# Mutations in an antibody Fv modelled against a Suppressor of forked domain-containing protein

The starting design was an antibody Fv, modelled with its heavy-chain loops lying across a largely helical, positively charged face of the target, a Suppressor of forked domain-containing protein from Mesangiospermae (possibly a single domain of it).

Target: MRSVQHISSAPGFLAMYERTRQYTLADELLDRMTKRFKTSCNIWLRCIQLALKQSKDLEYIKSIVKCALLSIPQSKRIKFLSQTAILEFKRGVPEEGRSRFELILRESPKRTDLWSVYLDQVIKHL

Starting design: VH: EVQLVESGGGVVQPGRSLRLSCAASEFDFSFYNMHWVRQAPGKGLEWVALIDSDDDVKYYADSVKGRFTISRDNSKNTLYLQMNSLRAEDTAVYYCARMQDPDFSDFGDSDVWGQGTTVTVSS VL: EIVMTQSPAFMSATPGDKVNISCKASQDVGSYLNWYQQKPGEAAIFIIQEATNLQPGISPRFSGSGYGTDFTLTINNIESEDAAYYFCLQQLSYPLTFGGGTKVEIK

The two are predicted to dock like this:
Amino acid sequence: MRSVQHISSAPGFLAMYERTRQYTLADELLDRMTKRFKTSCNIWLRCIQLALKQSKDLEYIKSIVKCALLSIPQSKRIKFLSQTAILEFKRGVPEEGRSRFELILRESPKRTDLWSVYLDQVIKHL
Amino acid sequence: EVQLVESGGGVVQPGRSLRLSCAASEFDFSFYNMHWVRQAPGKGLEWVALIDSDDDVKYYADSVKGRFTISRDNSKNTLYLQMNSLRAEDTAVYYCARMQDPDFSDFGDSDVWGQGTTVTVSS
Amino acid sequence: EIVMTQSPAFMSATPGDKVNISCKASQDVGSYLNWYQQKPGEAAIFIIQEATNLQPGISPRFSGSGYGTDFTLTINNIESEDAAYYFCLQQLSYPLTFGGGTKVEIK
């Protein structure tokens, strides 16, 4: 089976669209990418990143999270949720990031690496 | 602190094989794309290979394609480089690297490079 | 593949100088251009992300500029500790490619 094209090559266009505030074009590109690469954690994280940069409301962010979790395999869920929380700390509402990390850690309490990330985010943003 | 430690380097004859390992610690290895970069004696840096964290996608420099295989074992936090049909021009220090992804600079993760392991291919 | 050409290959500078290192891409790489510093016998250190973004812990004497095909790393008020090889890297498309490097020596 041929390897799929590396996702990092597409983000040059995304970064350009974001920098020039062409959010409609960025959204259209991401819509095509989520359909082609629907199991990609990184594509869904770019969707959340873009939505937070546009200051979309919490319900909009939650809808992306729900769609992503229906599409990505179980093995990618902790990565996706923890990285979403980091984006929420940095660009969204930090209390949402905290709530999300606490849910992750309740289900994975032995993940000391995630505890370290969580504490770093709390120190930096709360 | 985040660490990458390479091993498996040595002196080998042309045509032989060698397997490099890179042990990762103090970060969730399974979240990150991982790279091999090499530097021949007295020369510049050359990117060798990538394995993606997300889709298990692999890319190679043209100079090694077909001869080298990058792989990872996330349960062991270990990156590998299988080097077959070695040539004199493969002589280099091989670095294992976690490179900051430009798409995800918001995560604040910096580059992490190992100390390198030396491969010498000589008769 | 995208060829990265650095110039000069070698330069010598006096402490306090302003130094410019050029990196030219064979194709438009947008802003996906990184800079690395490598001191003899050491692994490379990441100094500039995405053409202009100075990494945490790196002296503000370093700055990057450029877009597309022409990029510059600038070292203001150069110090003896800055003696090193400097490499650019394009990160737009695989295979990733480094420039040939610029060796900077301090007198």

Residues are numbered sequentially along each chain. In CDR-H1, heavy-chain Asp28 and Phe31 sat near target Arg111 and Leu114. In CDR-H2, Ser53 and Asp54 engaged target residues 40 to 42, Lys76 and Lys79. In CDR-H3, Phe104 lay against target Asn42, Leu45 and Arg46, while Asp106 and Phe107 covered the helical stretch from target Gln83 to Arg91.

All structures and effects on binding reported here came from computation, not from experiment. Each variant was made from and compared with the reference, the best design up to that point.

Trial 1. Heavy-chain serine 53 was changed to tyrosine, heavy-chain aspartate 55 to serine and light-chain serine 93 to glycine. Only Ser53 had a steady contact, a hydrogen bond to target Lys79. The variant greatly underperformed in silico and could not be placed reliably on the target. Tyrosine may have been too bulky, but its effect was not separable from the others.

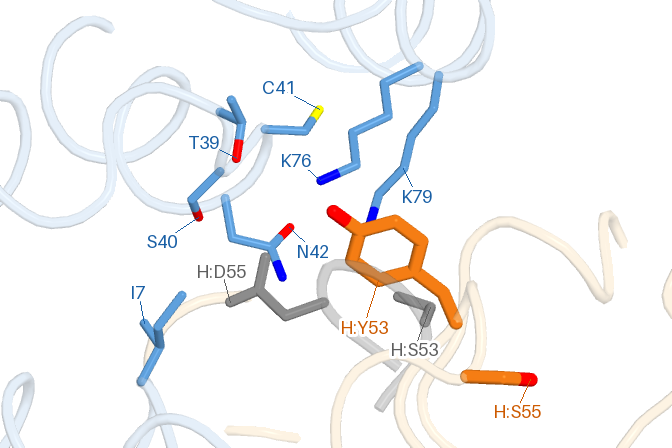
Heavy-chain serine 53 to tyrosine and aspartate 55 to serine, laid onto the reference pose near target Asn42, Lys76 and Lys79, with old side chains gray, new ones orange and target residues blue. Here and below, any dashes link polar atoms that lie close in one sampled model; only those that persist from model to model count as bonds in the text.

Trial 2. Three heavy-chain mutations were combined: aspartate 28 to arginine, aspartate 101 to glutamine and aspartate 106 to glutamine. Asp28 and Asp106 had formed salt bridges with target Arg111 and Arg91, respectively, whereas Asp101 had no stable partner. The set was predicted to be very harmful, and the binding mode became uncertain. Shedding so much negative charge plausibly suited this basic surface poorly.

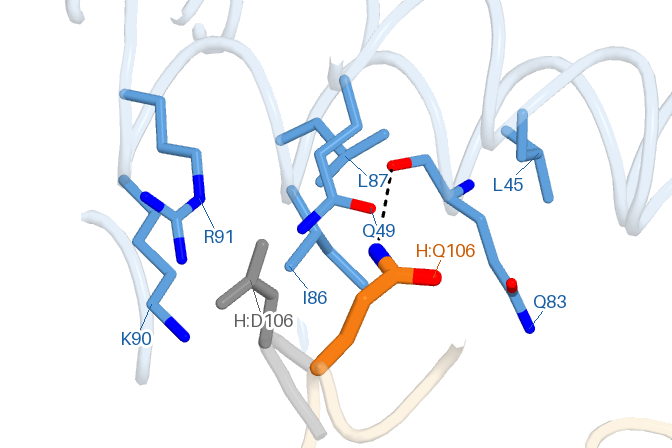
Heavy-chain aspartate 106 to glutamine, with target Leu87, Lys90 and Arg91.

Trial 3. Heavy-chain serine 53, the hydrogen-bond partner of target Lys79, was mutated to asparagine alone. This variant underperformed in silico by a wide margin, with no dependable pose. Since asparagine can also hydrogen-bond, its size or geometry was the likelier problem.

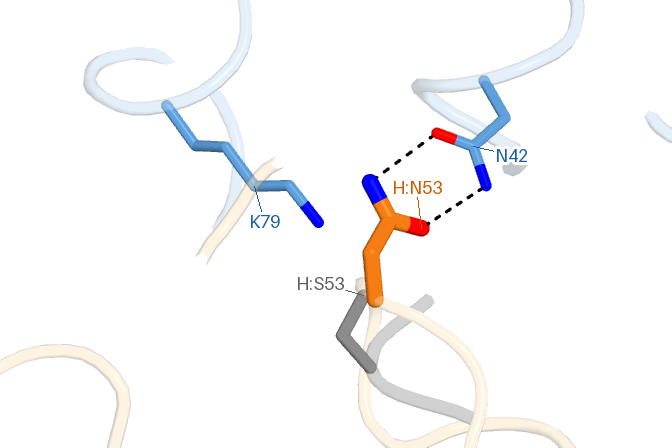
Heavy-chain serine 53 to asparagine, with target Asn42 and Lys79.

Trial 4. Heavy-chain leucine 50, a CDR-H2 residue with no consistent target contact, was changed to arginine. The mutation was predicted to be harmful and left the placement of the Fv unresolved. No direct contact explained this, although a long, charged side chain may have disturbed the packing beneath the loops.

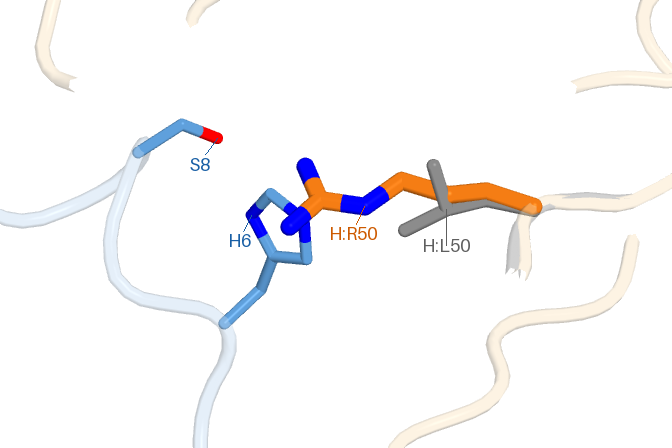
Heavy-chain leucine 50 to arginine, laid onto the reference pose near target His6 and Ser8.

Trial 5. Heavy-chain phenylalanine 31, which rested against target Lys79 and Leu114, was mutated to leucine. The variant underperformed in silico and yielded no trustworthy complex. Leucine is also hydrophobic, so the broad, flat phenyl ring probably mattered here.

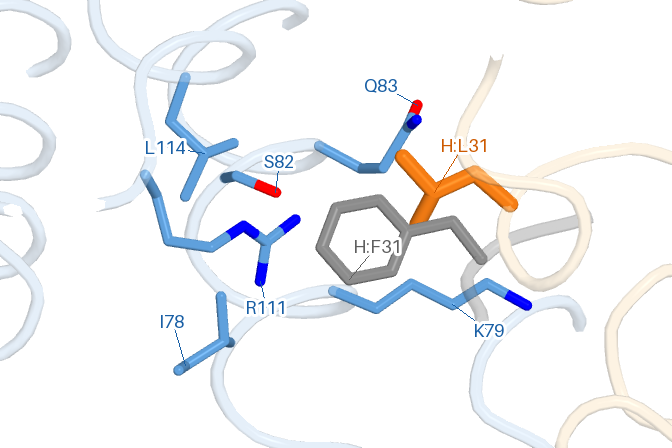
Heavy-chain phenylalanine 31 to leucine, with target Ile78, Lys79 and Leu114.

Trial 6. The heavy-chain mutations were phenylalanine 31 to tyrosine, leucine 50 to tyrosine and aspartate 54 to threonine. Besides the Phe31 patch, this involved the Asp54 network: hydrogen bonds to target Ser40 and the backbone of Cys41 and Asn42, and a salt bridge to Lys76. The combination was predicted to be severely harmful, and no pose was well supported. Losing the carboxylate was a plausible cause, though either tyrosine could have contributed.

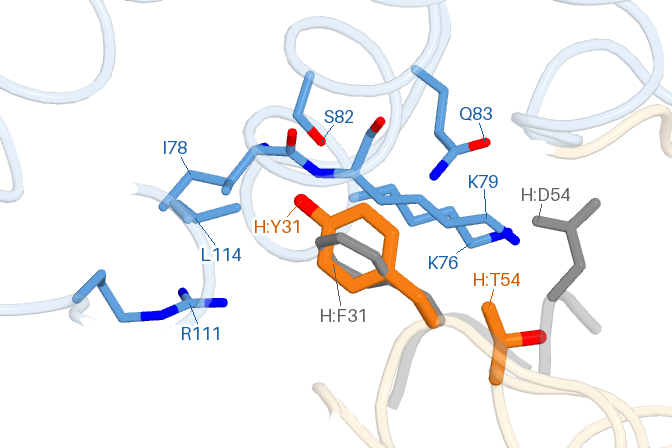
Heavy-chain phenylalanine 31 to tyrosine and aspartate 54 to threonine, laid onto the reference pose near target Lys76, Lys79 and Leu114.

Trial 7. Heavy-chain phenylalanine 107, which covered target Gln83, Ile86 and Leu87, was changed to valine. This was predicted to be harmless, though without benefit, and the reference stayed. Valine reached the same residues, and heavy-chain Asp103 gained contact with target Arg46. The patch apparently did not require an aromatic ring.

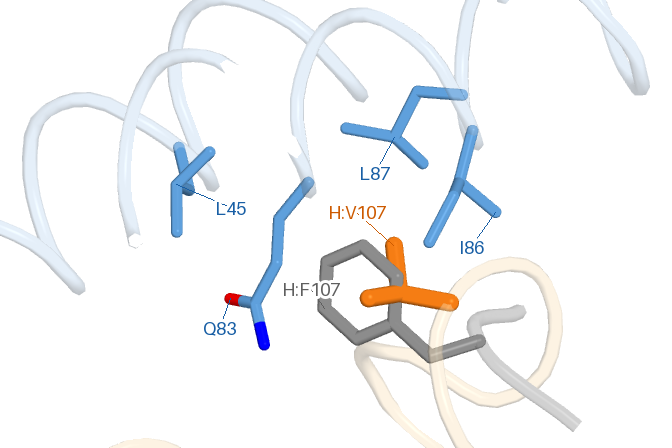
Heavy-chain phenylalanine 107 to valine, with target Gln83, Ile86 and Leu87.

Trial 8. Heavy-chain aspartate 106 was mutated to tyrosine. It had lain against target Leu87, Lys90 and Arg91, with a backbone hydrogen bond to Lys90 and a salt bridge to Arg91. In silico the variant roughly matched the reference, which was retained. In a shifted pose, Tyr106 met target Gln83 and Ile86, heavy-chain Asp101 paired with target Arg46, and heavy-chain Phe107 left Gln83. New interactions seemed to offset the lost ones.

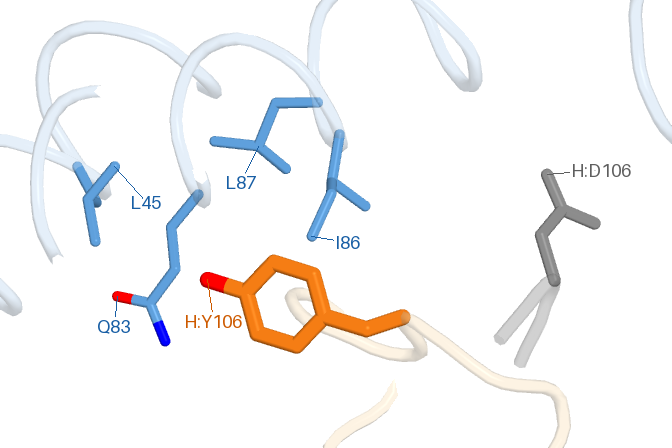
Heavy-chain aspartate 106 to tyrosine, with the reference laid onto the new pose, near target Gln83, Ile86 and Leu87.

Trial 9. Heavy-chain serine 105, which only grazed target Lys90, was changed to asparagine. The mutation was predicted to be harmless but was no advance and was not kept. Asn105 brushed target Ile86, Lys90 and Lys124, and heavy-chain Asp106 lost its backbone hydrogen bond to Lys90. Position 105 appeared peripheral.

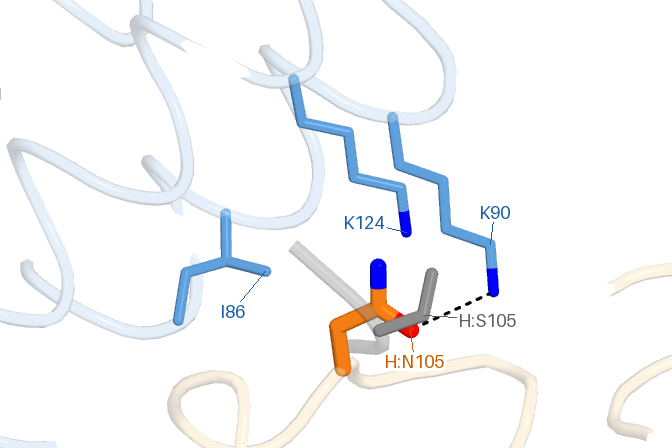
Heavy-chain serine 105 to asparagine, with the reference laid onto the new pose, near target Ile86, Lys90 and Lys124.

Trial 10. Heavy-chain tyrosine 59, in CDR-H2 and without a lasting target contact, was mutated to arginine. The result underperformed in silico, and its docking was ambiguous. The contacts offered no explanation, but added positive charge may again have been unfavorable.

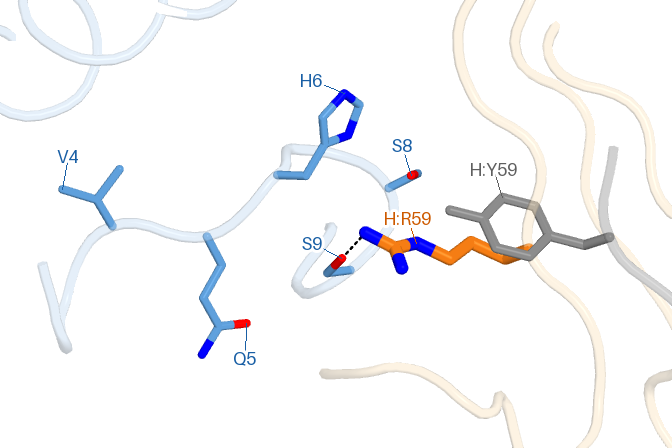
Heavy-chain tyrosine 59 to arginine, with target Gln5, His6 and Ser8.

Trial 11. Heavy-chain phenylalanine 31 was changed to lysine, aspartate 54 to glutamine and aspartate 106 to glycine. These residues had contacted target Lys79 and Leu114, the Ser40 and Lys76 site, and Lys90 and Arg91, respectively. Together the mutations were predicted to be highly harmful, and no credible pose emerged. Removing contacts from every heavy-chain loop while adding positive charge probably left too little to hold the Fv.

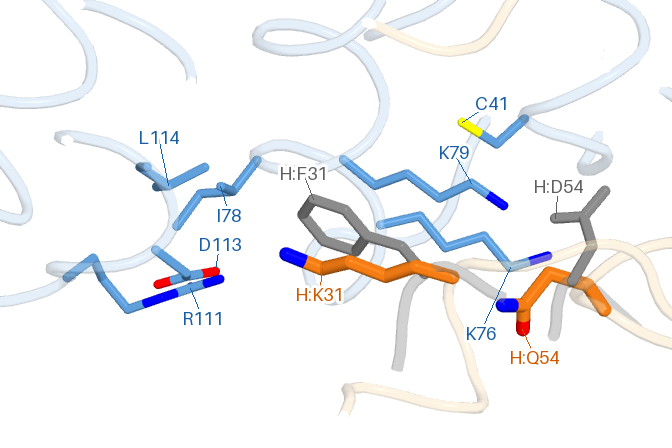
Heavy-chain aspartate 54 to glutamine and phenylalanine 31 to lysine, with target Cys41, Lys76, Lys79 and Leu114.

Trial 12. Heavy-chain aspartate 28 was mutated to serine. It had formed a salt bridge with target Arg111 but also sat close to the like-charged target Asp113. The variant greatly outperformed the reference in silico and replaced it. Ser28 hydrogen-bonded to Asp113, and the pose shifted: heavy-chain Phe31 extended onto target Ser82 and Gln83, Asp54 gained a hydrogen bond to target Asn42, and Phe104 left target Leu45. Turning a repulsion into a hydrogen bond was likely worth more than the salt bridge.

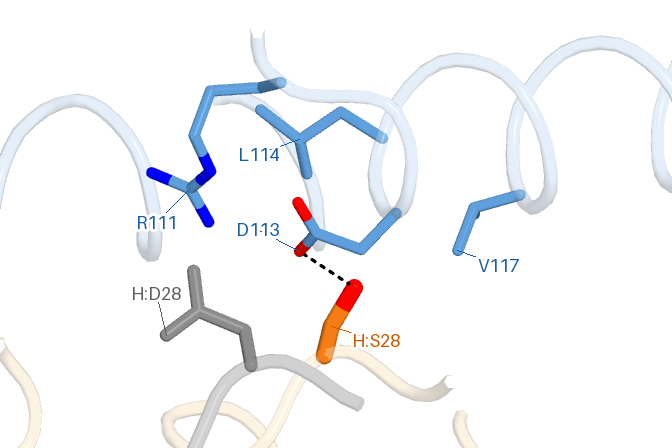
Heavy-chain aspartate 28 to serine, with target Arg111, Asp113 and Leu114.

Trial 13. Heavy-chain serine 53 to asparagine was tested on the new reference, where the serine hydrogen-bonded to target Asn42 and Lys79. The mutation was again predicted to be very harmful. Asn53 kept both partners and added a backbone hydrogen bond to Lys79, but the pose moved. The bonds did not account for the loss; the larger side chain may have forced a poorer overall fit.

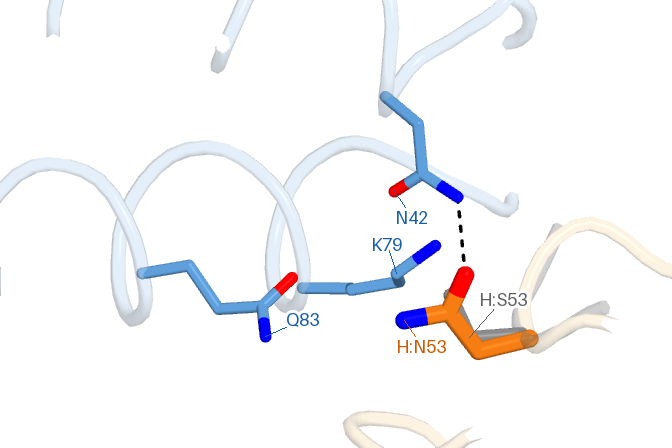
Heavy-chain serine 53 to asparagine, with target Asn42, Lys79 and Gln83.

Trial 14. Heavy-chain phenylalanine 107 was changed to leucine, heavy-chain glycine 108 to tyrosine and light-chain leucine 92 to histidine. Phe107 had packed against target Leu45, Gln83, Ile86 and Leu87, Gly108 had no regular contact, and Leu92 skimmed target Gly12. The set was predicted to be helpful and was carried forward. Leu107 held the same patch except Leu45, Tyr108 lightly met target Gln83, and His92 grazed target Arg19. Heavy-chain Asp54 also gained packing against target Ser40. The fit may have improved in several small ways, and no single mutation could be credited.

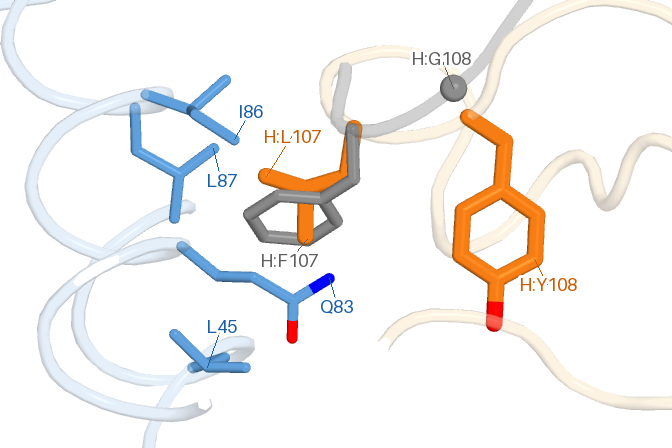
Heavy-chain phenylalanine 107 to leucine and glycine 108 to tyrosine, with target Leu45, Gln83, Ile86 and Leu87.

Trial 15. Heavy-chain serine 30, in marginal contact with target Lys79, was mutated to valine. In silico the variant underperformed badly. Val30 only brushed target Lys79 and Arg111. Heavy-chain Asp52 and Asp54 lost hydrogen bonds to target Asn42, while Tyr59 and Tyr108 gained contacts with target His6 and Gln83, respectively. These exchanges did not clearly explain the drop, but a branched, nonpolar side chain may have suited the charged surroundings poorly.

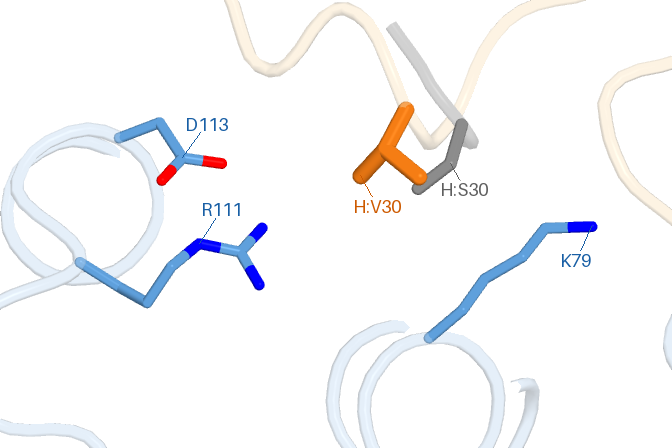
Heavy-chain serine 30 to valine, with target Lys79, Arg111 and Asp113.

Trial 16. Heavy-chain phenylalanine 29, a CDR-H1 residue that made no steady contact with the target, was changed to leucine. The variant outperformed the reference in silico and took its place. Leu29 had no steady contact either, but the pose shifted. Heavy-chain Phe31 reached target Ile78, Asp55 formed a salt bridge with target Lys76, and Phe104 met target Gln49. Hydrogen bonds from heavy-chain Asp52 and Asp54 to target Asn42, and from Ser53 to target Lys79, were lost. The benefit was presumably indirect, through repacking beneath CDR-H1.

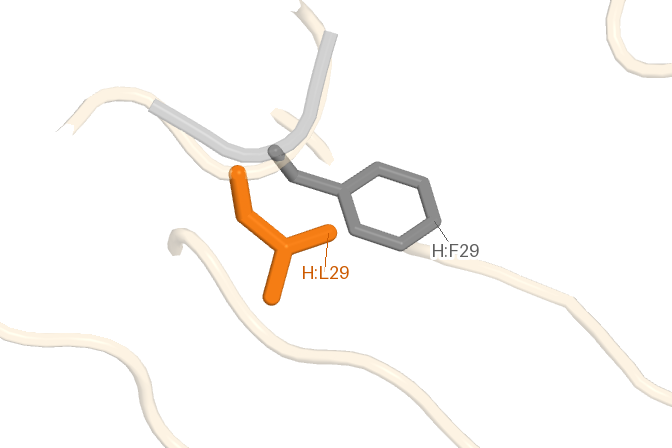
Heavy-chain phenylalanine 29 to leucine, with no target residue close enough to be drawn.

Trial 17. Heavy-chain tyrosine 32 was changed to tryptophan, heavy-chain aspartate 54 to glutamate and light-chain serine 31 to isoleucine. Tyr32 had skimmed target Gln83 and Ile86, Asp54 had held target residues 40 to 42 and Lys76, and Ser31 had grazed target Arg19. The combination was predicted to be harmless but no better, and was not adopted. Glu54 preserved the aspartate's contacts, Trp32 packed against Ile86, and Ile31 against Arg19. As the pose shifted, heavy-chain Phe31 lost target Leu114 and Phe104 lost target Gln49, which may have cancelled the gains.

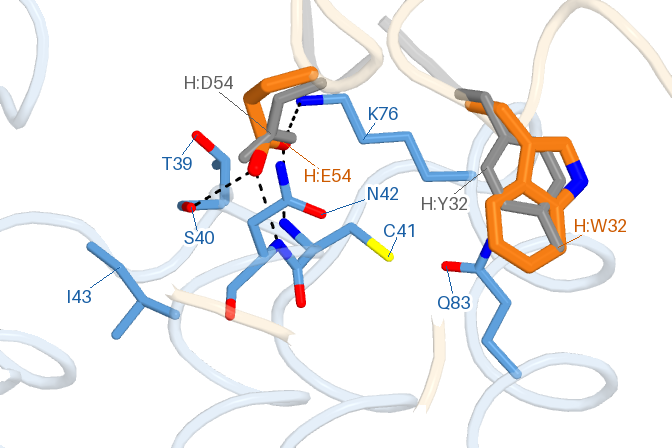
Heavy-chain aspartate 54 to glutamate and tyrosine 32 to tryptophan, with target Ser40, Asn42, Lys76 and Gln83.

The best design overall came from trial 16. It carried heavy-chain Ser28, Leu29, Leu107 and Tyr108 and light-chain His92, which in this model lay against target His6. It far outperformed the starting design in silico, and its interface was predicted with confidence.

Final design: VH: EVQLVESGGGVVQPGRSLRLSCAASEFSLSFYNMHWVRQAPGKGLEWVALIDSDDDVKYYADSVKGRFTISRDNSKNTLYLQMNSLRAEDTAVYYCARMQDPDFSDLYDSDVWGQGTTVTVSS VL: EIVMTQSPAFMSATPGDKVNISCKASQDVGSYLNWYQQKPGEAAIFIIQEATNLQPGISPRFSGSGYGTDFTLTINNIESEDAAYYFCLQQHSYPLTFGGGTKVEIK

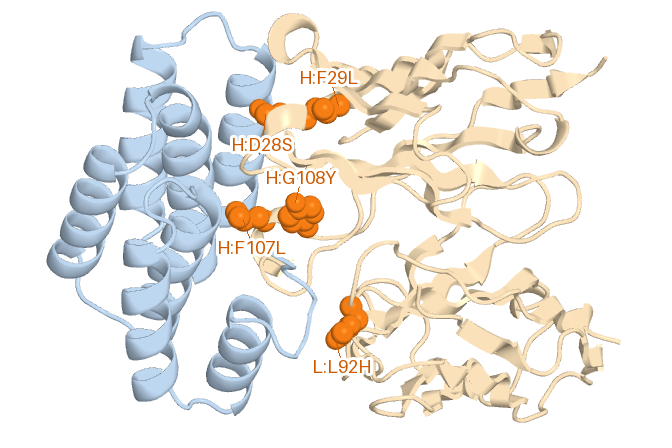
The final complex, with the target pale blue, the binder pale orange and side chains that differ from the start as orange spheres.

Against this target, the predictions favored a heavy-chain interface of acidic side chains and hydrophobic patches. They favored a carboxylate at heavy-chain position 54, facing target residues 40 to 42 and Lys76, although that position was never mutated alone. Heavy-chain Asp55, Asp106 and Asp109 paired with target Lys76, Arg91 and Lys90, respectively, but Asp106 could give way to tyrosine. Near target Asp113, a small neutral hydrogen-bond donor at heavy-chain position 28 was strongly preferred to an acid.

For packing, the models favored heavy-chain Phe31 against target Ile78, Lys79, Ser82, Gln83 and Leu114, with leucine at position 29 in the same loop. Heavy-chain Phe104, never varied, covered target Asn42, Leu45, Arg46 and Gln49, and an aliphatic side chain sufficed at position 107 over target Ile86 and Leu87. The predictions argued against replacing the small serines at heavy-chain positions 30 and 53 with larger residues, removing the ring at 31, introducing arginine at 50 or 59, or stripping several acidic residues at once.